Antibody design against an SseB-like protein

The site on this type III secretion system SseB-like protein from Pseudonocardiaceae poses a mixed chemical problem. Aromatic and aliphatic side chains lie among aspartates, serines and exposed backbone, so a binder has to cover greasy patches while giving the polar groups beside them hydrogen-bond partners.

Target sequence: MSVVDAARITAMADALSVPDGGFSVNPQDGSDVSSGYAVSVHPEHERVFDRPVTSDDLRAYIADTANALALPGRVLGGWHDPNTGRVYLDVSVVTADLSDAVRLAQDAGQIAVFDFSAMSSIPVAAAA

Starting antibody Fv: VH: EVQLVESGGGVVQPGGSLRLSCAASGFTLDKHVMSWIRQAPGKGLEWVSGIGGRDGATYYRDSVKGRFTISRDNSRKTLYLQMNSLRAEDTAVYYCARLQFDRQGFNYYLYWGQGTTVTVSS VL: DIVMTQTPLSLPVTPGEPASISCRSNQDLTVGENLAYLEWYLQKPGQSPRLLIYKLSTRASGVPDRFSGSGAGTDFTLRISRVEAEDVGVYYCMQQLQYPPTFGQGTKVDIK

Structure prediction before any mutation:
């Protein structure tokens, strides 16, 4: 648990405070994730807020999802949806290979993967 | 506040060139897919070109491939469309638009500029 | 390319009455229950396009609940339950299942 010091948590909360703001963080070292394909393999850990998210909310989320975050390839994610005003927190897995990501998404019942290089979603239906 | 402002439109002869600009503010340009969408006079909307967020991969509709080049300057927060070998059918209002994604895996155009007009005539 | 066909292309309306616009694709756009790679945009006179509906039936922020989207497979409908004067403009459906994204021809909604 070396990733989330107080300054990092503050920066994450600040990022979520603006529409379309967010983060994608490797929980093992605190680094930003910038490549690969993310798949939501932990849908039970998605948390949705209809209010501003605080540093305390982030600390609670990290504690609540610690076992999932400890698994290989996991990414701690947050996003302020500019269309609805909702804030999402989640844990995903990132893989380098699109066909692996599509297979993981199919197995998890997900309809899309997120391409960090393109910064957009790829429909499983279009990639299968 | 996200804002997109297009410029660089004008009147040009067939075979000529123009470069359109889209000044972006309120966001980090290379964290989003940016697109050009056009509308010929009295006609519908037509997607023209897009550029990927971090990877900068470029996409074009078939009718503009080889003639148009989408690019960006992240430090100046500006998206460009270089248009060469212009034809009368390229006459349109050109919109700059930002693709948005949601966590359910859908993409949509939430932010649009006001448009800039390109007229290709003799 | 996925072809999107709108009907009607012109729709004169009386304020207070319902209106419906049909959009048909040449490929299945649906995903799971009540989701599709289908969006609706409105372009009011002299303005840029504005997102109304995405994911088949989800209204964008600030869009009144008199607007609703529905459909399945290749057949989709935008419904305005009670047309108001500010609803005049051209409505476009659009698919984003695959590149290039493509629009319908547009439906011009106008007051009779």
């Amino acid at each position: 648990m070396s990733v989330v010091d107080a300054a990092r948590i503050t920066a994450m909360a600040d990022a979520l405070s603006v529409p379309d703001g967010g983060f994608s963080v490797n929980p093992q070292d605190g680094s930003d994730v910038s490549s690969g394909y993310a798949v939501s393999v932990h849908p039970e850990h998605e948390r949705v807020f209809d209010r501003p998210v605080t540093s305390d909310d982030l600390r609670a989320y990290i504690a609540d999802t610690a076992n999932a975050l400890a698994l290989p390839g996991r990414v701690l994610g947050g996003w302020h949806d500019p269309n609805t005003g909702r804030v999402y927190l989640d844990v995903s897995v990132v893989t380098a290979d699109l066909s692996d990501a599509v297979r993981l998404a199919q197995d998890a019942g997900q309809i899309a993967v997120f391409d960090f290089s393109a910064m957009s979603s790829i429909p499983v239906a279009a990639a299968a | 506040e996200v804002q997109l402002v297009e410029s660089g439109g004008g009147v040009v002869q067939p075979g000529g060139s123009l470069r359109l600009s889209c000044a972006a503010s309120g966001f980090t340009l290379d964290k989003h897919v940016m697109s050009w969408i056009r509308q010929a006079p009295g006609k519908g909307l037509e997607w023209v070109s897009g550029i990927g967020g971090r990877d900068g991969a470029t996409y074009y509709r078939d009718s503009v491939k080889g003639r148009f080049t989408i690019s960006r300057d992240n430090s100046r927060k500006t998206l460009y469309l270089q248009m060469n070998s212009l034809r009368a059918e390229d006459t349109a209002v050109y919109y700059c638009a930002r693709l948005q994604f949601d966590r359910q895996g859908f993409n949509y155009y939430l932010y649009w500029g006001q448009g800039t007009t390109v007229t290709v005539s003799s | 390319d996925i072809v999107m066909t709108q009907t009607p292309l012109s729709l004169p309306v009386t304020p207070g009455e319902p209106a419906s616009i049909s959009c048909r694709s040449n490929q299945d756009l649906t995903v799971g229950e009540n989701l599709a790679y289908l969006e609706w945009y409105l372009q009011k006179p002299g303005q840029s396009p504005r997102l109304l509906i995405y994911k088949l039936s989800t209204r964008a922020s600030g869009v009144p609940d008199r607007f609703s989207g529905s459909g399945a497979g290749t057949d989709f409908t935008l419904r305005i339950s009670r047309v108001e004067a500010e609803d005049v403009g051209v409505y476009y459906c659009m698919q984003q299942l695959q590149y290039p994204p493509t629009f319908g021809q547009g439906t011009k909604v106008d007051i009779k």

All structures and outcomes here are model predictions, untested by experiment. The prefixes H: and L: mark the antibody's heavy and light chains, unprefixed residues belong to the target, and numbering is sequential along each chain.

Round 1 substitutes G to I at position H:53 and R to Y at position H:54, in CDR-H2. If these changes are made, binding is likely to be far poorer. The original residues form backbone-to-backbone hydrogen bonds with A118 and S117, and H:R54 rests against S34, S117 and M119. The variant cannot be placed reliably on the target. A branched side chain may not fit where glycine approaches so closely, but either substitution could be responsible. The starting design stands.

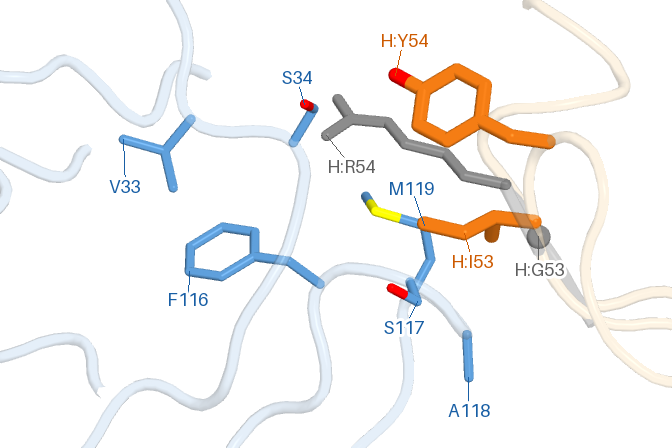
G to I at H:53 and R to Y at H:54, overlaid on the earlier pose near S117, A118 and M119, with old side chains gray, new ones orange and target residues blue. Only one of the repeated predictions is pictured each time, with dashes for its possible hydrogen bonds; the discussion ignores those that don't recur across predictions.

Round 2 makes F to W at position H:101 in CDR-H3 and S to G at position L:61 in CDR-L2. The predicted consequence is strengthened binding. Tryptophan lies against F114 as phenylalanine does, while glycine keeps a backbone hydrogen bond to N83 and sheds serine's other contacts there. The broader ring or the freer backbone may help. Both are carried forward.

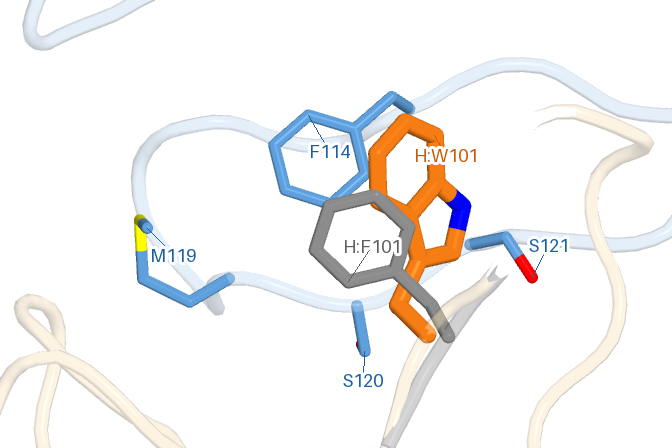
F to W at H:101, with F114, M119, S120 and S121.

Round 3 makes W to M at position H:101 and G to L at position H:105. In this variant, predicted recognition of the target is about unchanged. Methionine reaches F114, S120 and S121. Leucine covers A112, V113, F114 and S121, where glycine makes little contact, and its backbone bonds to S121. However, H:N107 and L:Y37 lose hydrogen bonds to target backbone and H:D102 leaves W79. Gains and losses seem to cancel, and neither substitution is kept.

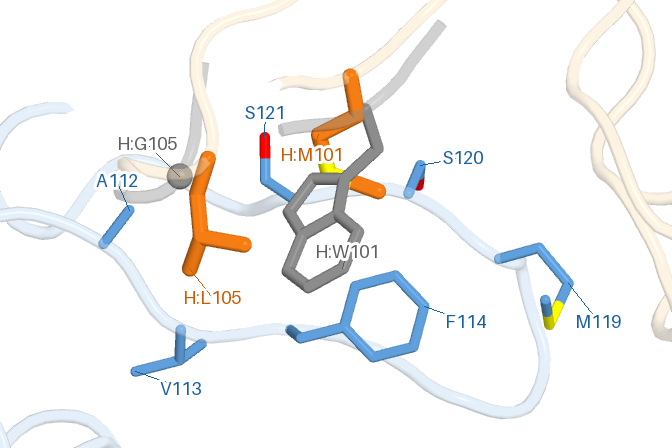
W to M at H:101 and G to L at H:105, with A112, V113, F114 and S121.

Round 4 makes R to K at position H:98 and L to Y at position H:99. On this prediction, the pair would make binding essentially no different. Lysine keeps the charge but loses arginine's salt bridge to D20, and H:99 only grazes S120 either way. The bridge appears dispensable, though the pair is not adopted.

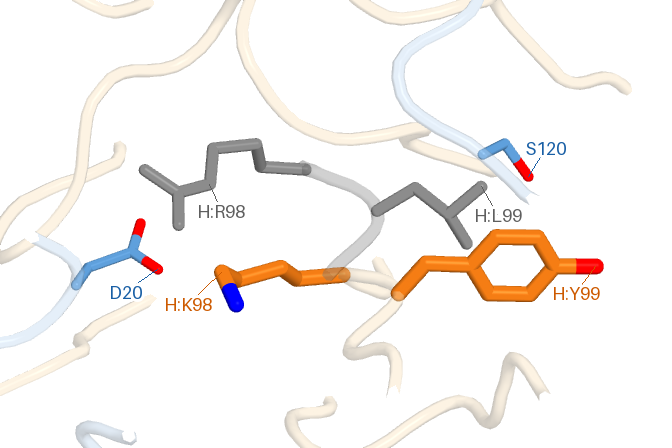
R to K at H:98 and L to Y at H:99, with D20 and S120.

Round 5 makes G to S at position H:52 and N to E at position H:107. With both in place, binding is likely to be better. Serine settles against A118, which glycine hardly reaches. Glutamate retains asparagine's hydrogen bond to the S121 backbone and adds packing against S120 and S121. Each plausibly fills a small gap along this strand, and both join the best design so far.

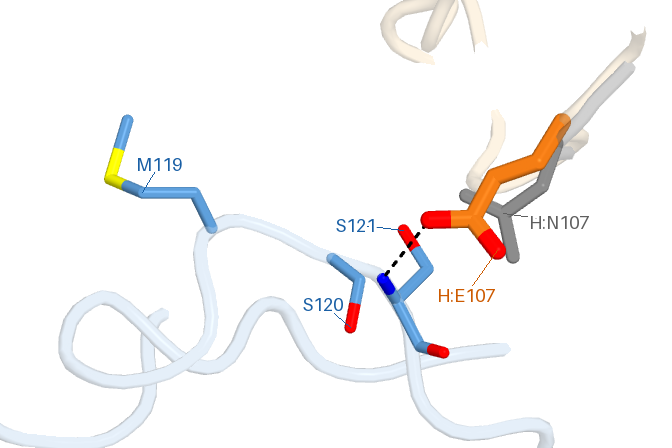
N to E at H:107, with M119, S120 and S121.

Round 6 makes W to M at position H:101 and Q to Y at position H:104. The expected consequence is weakened binding. Methionine still meets F114 and S121 but lacks the hydrogen bond that tryptophan now makes to S121. Tyrosine, like glutamine, merely brushes I111 and A112, while neighboring H:R103 swaps its salt bridge from D90 to E46. Since methionine is tolerated in round 3, tyrosine may be disturbing the loop, or methionine may need leucine at H:105. The pair is dropped.

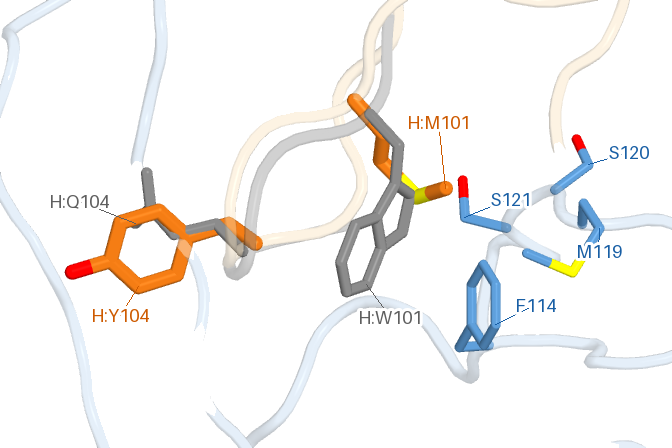
W to M at H:101 and Q to Y at H:104, with F114, S120 and S121.

Round 7 makes R to W at position H:98 and W to N at position H:101. In this variant, modelled recognition is intact, at about the same level. Tryptophan replaces the D20 salt bridge with packing against D20 and P82, and H:H32 supplies a hydrogen bond to D20. Asparagine still touches F114 and bonds to S121, suggesting that H:101 need not be aromatic. The best design so far is unchanged.

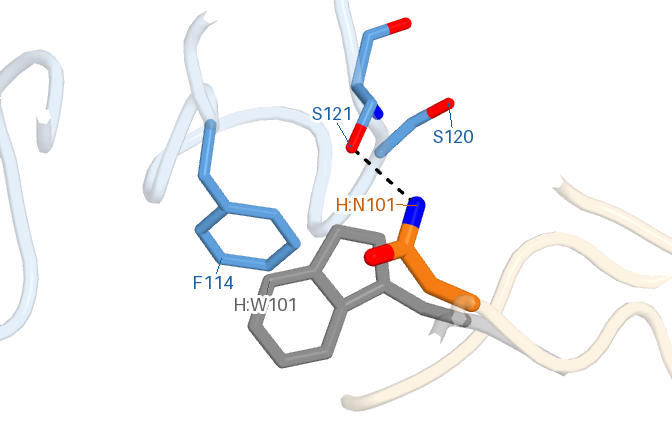
W to N at H:101, with F114, S120 and S121.

Round 8 makes E to T at position H:107 and Y to V at position L:37 in CDR-L1. On this prediction, binding would be much weaker. Threonine loses the S121 backbone bond and scarcely reaches S120, while valine gives up tyrosine's contact with P123. Both short, branched side chains probably fail to span the gap, and both are discarded.

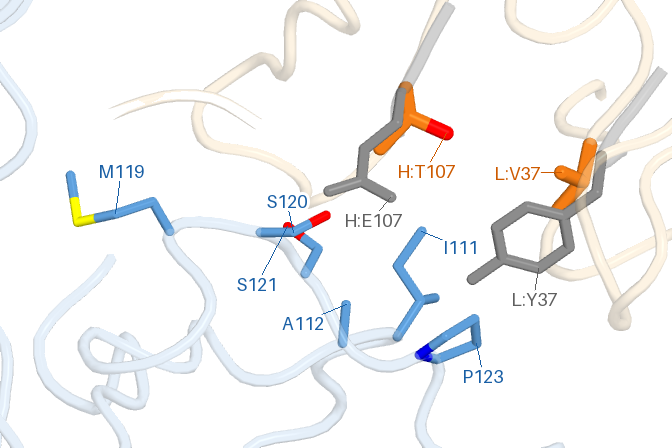
E to T at H:107 and Y to V at L:37, with S120, S121 and P123.

Round 9 makes R to I at position H:54 and Y to W at position H:111. If these are made, binding is likely to be poorer. Isoleucine preserves the backbone pairing with S117 and contact with M119, but loses arginine's packing against S34 and S117 and its hydrogen bond to the F116 backbone. Tryptophan sits closer against P82 than tyrosine does, apparently without making up the loss. Neither is retained.

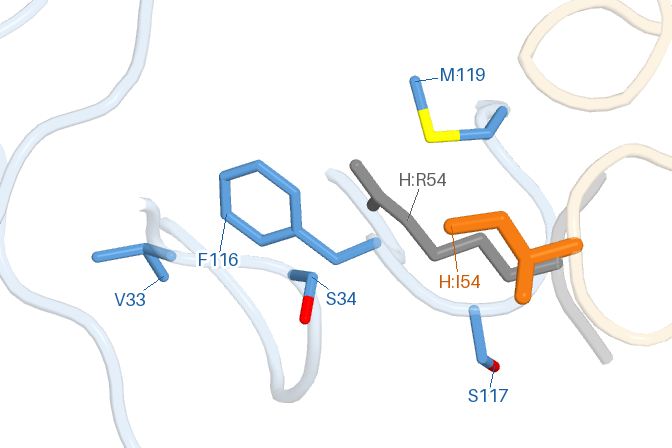
R to I at H:54, with S34, F116, S117 and M119.

Round 10 makes R to L at position H:54 and E to Q at position H:107. The computed consequence is weakened binding. Glutamine reproduces glutamate's contacts, whereas leucine loses S34 and the F116 bond. This again suggests that arginine's reach and hydrogen-bond donors matter, although removing the charge at H:107 could contribute. The pair is set aside.

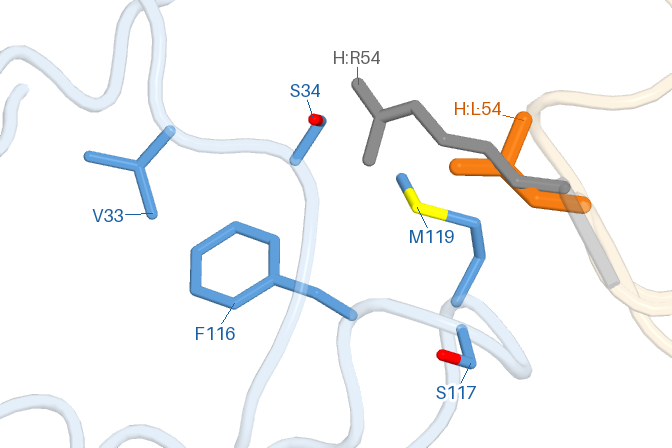
R to L at H:54, with S34, F116, S117 and M119.

Round 11 makes Q to L at position H:104 and G back to S at position L:61. In this variant, predicted recognition is poorer. Serine regains its extra N83 contacts, and leucine stays as peripheral as glutamine. H:R103 leaves W79 and D90 for E46 and Y88, and H:D102 also leaves W79. The resemblance to round 6 hints that H:104 influences the loop's position, but serine may share the blame. Neither is kept.

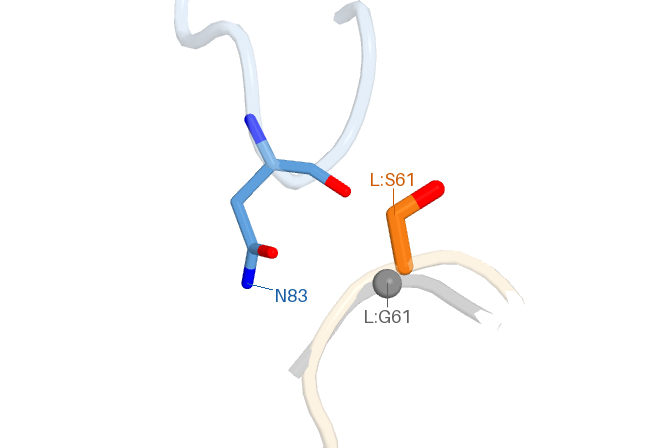
G to S at L:61, with N83.

Round 12 makes L to F at position H:110 and Y to D at position H:111, at the end of CDR-H3. On this prediction, they would make binding weaker. Leucine fits against P82 and N83, whereas phenylalanine only skims N83. Aspartate loses tyrosine's light touch on P82, and H:Y108 loses a hydrogen bond to N83. The hold on this target loop seems to loosen, and the pair is rejected.

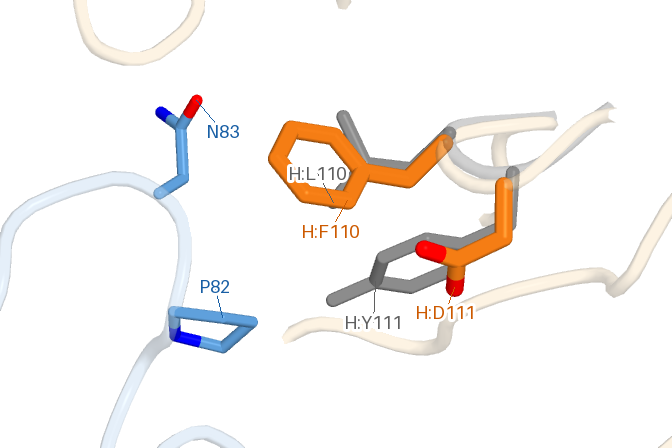
L to F at H:110 and Y to D at H:111, with P82 and N83.

Round 13 makes Y to F at position L:37 and Y to R at position L:99 in CDR-L3. With these substitutions, binding is likely to be better. Phenylalanine keeps P123 and adds I111, plausibly because a ring without a hydroxyl suits these nonpolar neighbors. Neither residue at L:99 makes lasting contact, so the contacts cannot explain any part it plays. Both are carried forward.

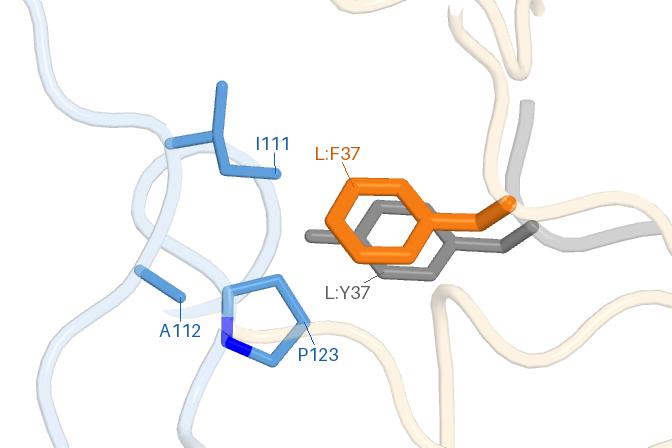
Y to F at L:37, with I111, A112 and P123.

Round 14 reverts F to Y at position L:37 and G to S at position L:61. The predicted consequence is weakened binding. The ring loses I111, H:E107 loses a hydrogen bond to S120, and H:D102 leaves W79. Serine again adds N83 contacts in a design that fares worse. This supports keeping phenylalanine and glycine, without separating their effects.

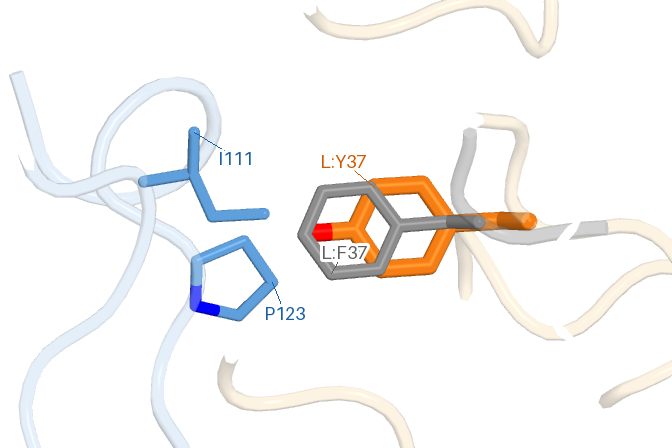
F to Y at L:37, with I111 and P123.

Round 15 repeats W to M at position H:101 and G to L at position H:105 on the best design so far. In this variant, expected recognition is comparable. Methionine adds S120 and S121 to the F114 contact, and leucine spreads over A112, V113 and F114. Meanwhile H:D102 leaves W79, H:L110 leaves P82, and H:E107 loses its S120 bond. As in round 3, this looks like an even trade, and it is not adopted.

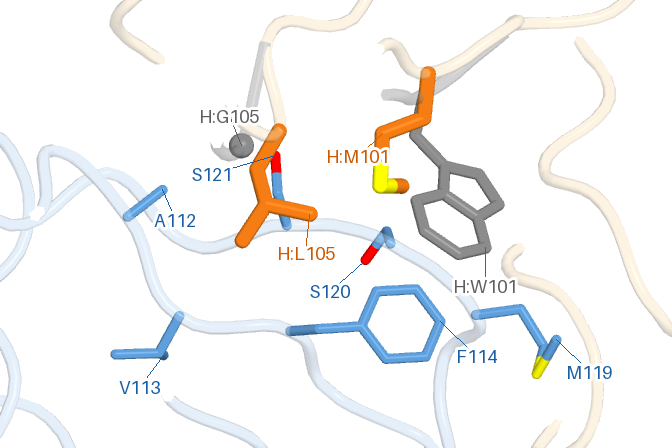
W to M at H:101 and G to L at H:105, with A112, V113, F114 and S121.

The best design overall comes from round 13: VH: EVQLVESGGGVVQPGGSLRLSCAASGFTLDKHVMSWIRQAPGKGLEWVSGISGRDGATYYRDSVKGRFTISRDNSRKTLYLQMNSLRAEDTAVYYCARLQWDRQGFEYYLYWGQGTTVTVSS VL: DIVMTQTPLSLPVTPGEPASISCRSNQDLTVGENLAFLEWYLQKPGQSPRLLIYKLSTRAGGVPDRFSGSGAGTDFTLRISRVEAEDVGVYYCMQQLQRPPTFGQGTKVDIK

It carries H:S52, H:W101, H:E107, L:F37, L:G61 and L:R99. Its modelled interface is confident, and its predicted binding is far better than the starting design's.

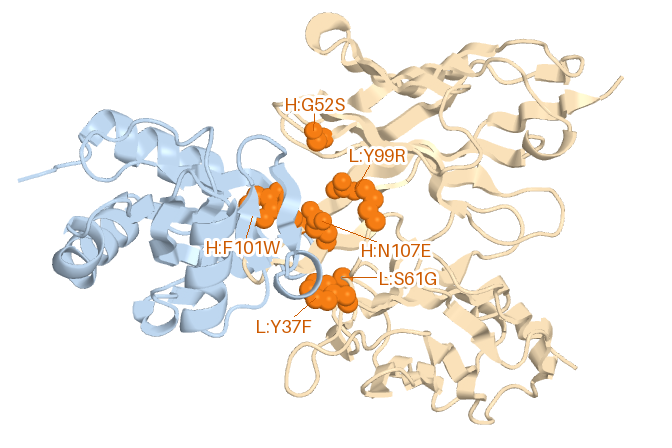
The final complex, with the target pale blue, the binder pale orange and side chains that differ from the start as orange spheres.

The predictions favor a CDR-H2 that pairs with the backbone of S117 and A118, with small residues at H:52 and H:53 and arginine at H:54. They favor a long polar side chain at H:107 for S120 and S121, a nonpolar ring at L:37 for I111 and P123, and leucine at H:110 with glycine at L:61 along the P82 and N83 loop. The preferred pose also keeps H:R103 against W79 and D90. Position H:101 meets F114 with several kinds of side chain, and the D20 salt bridge appears optional.

They disfavor bulky replacements at H:53 and H:54 together, aliphatic residues at H:54, short branched ones at H:107 and L:37, more hydrophobic ones at H:104, and phenylalanine at H:110 with aspartate at H:111. Every substitution comes paired with another, so these single-position preferences remain inferences. Added contacts alone do not predict better binding here, particularly when existing ones are lost in exchange.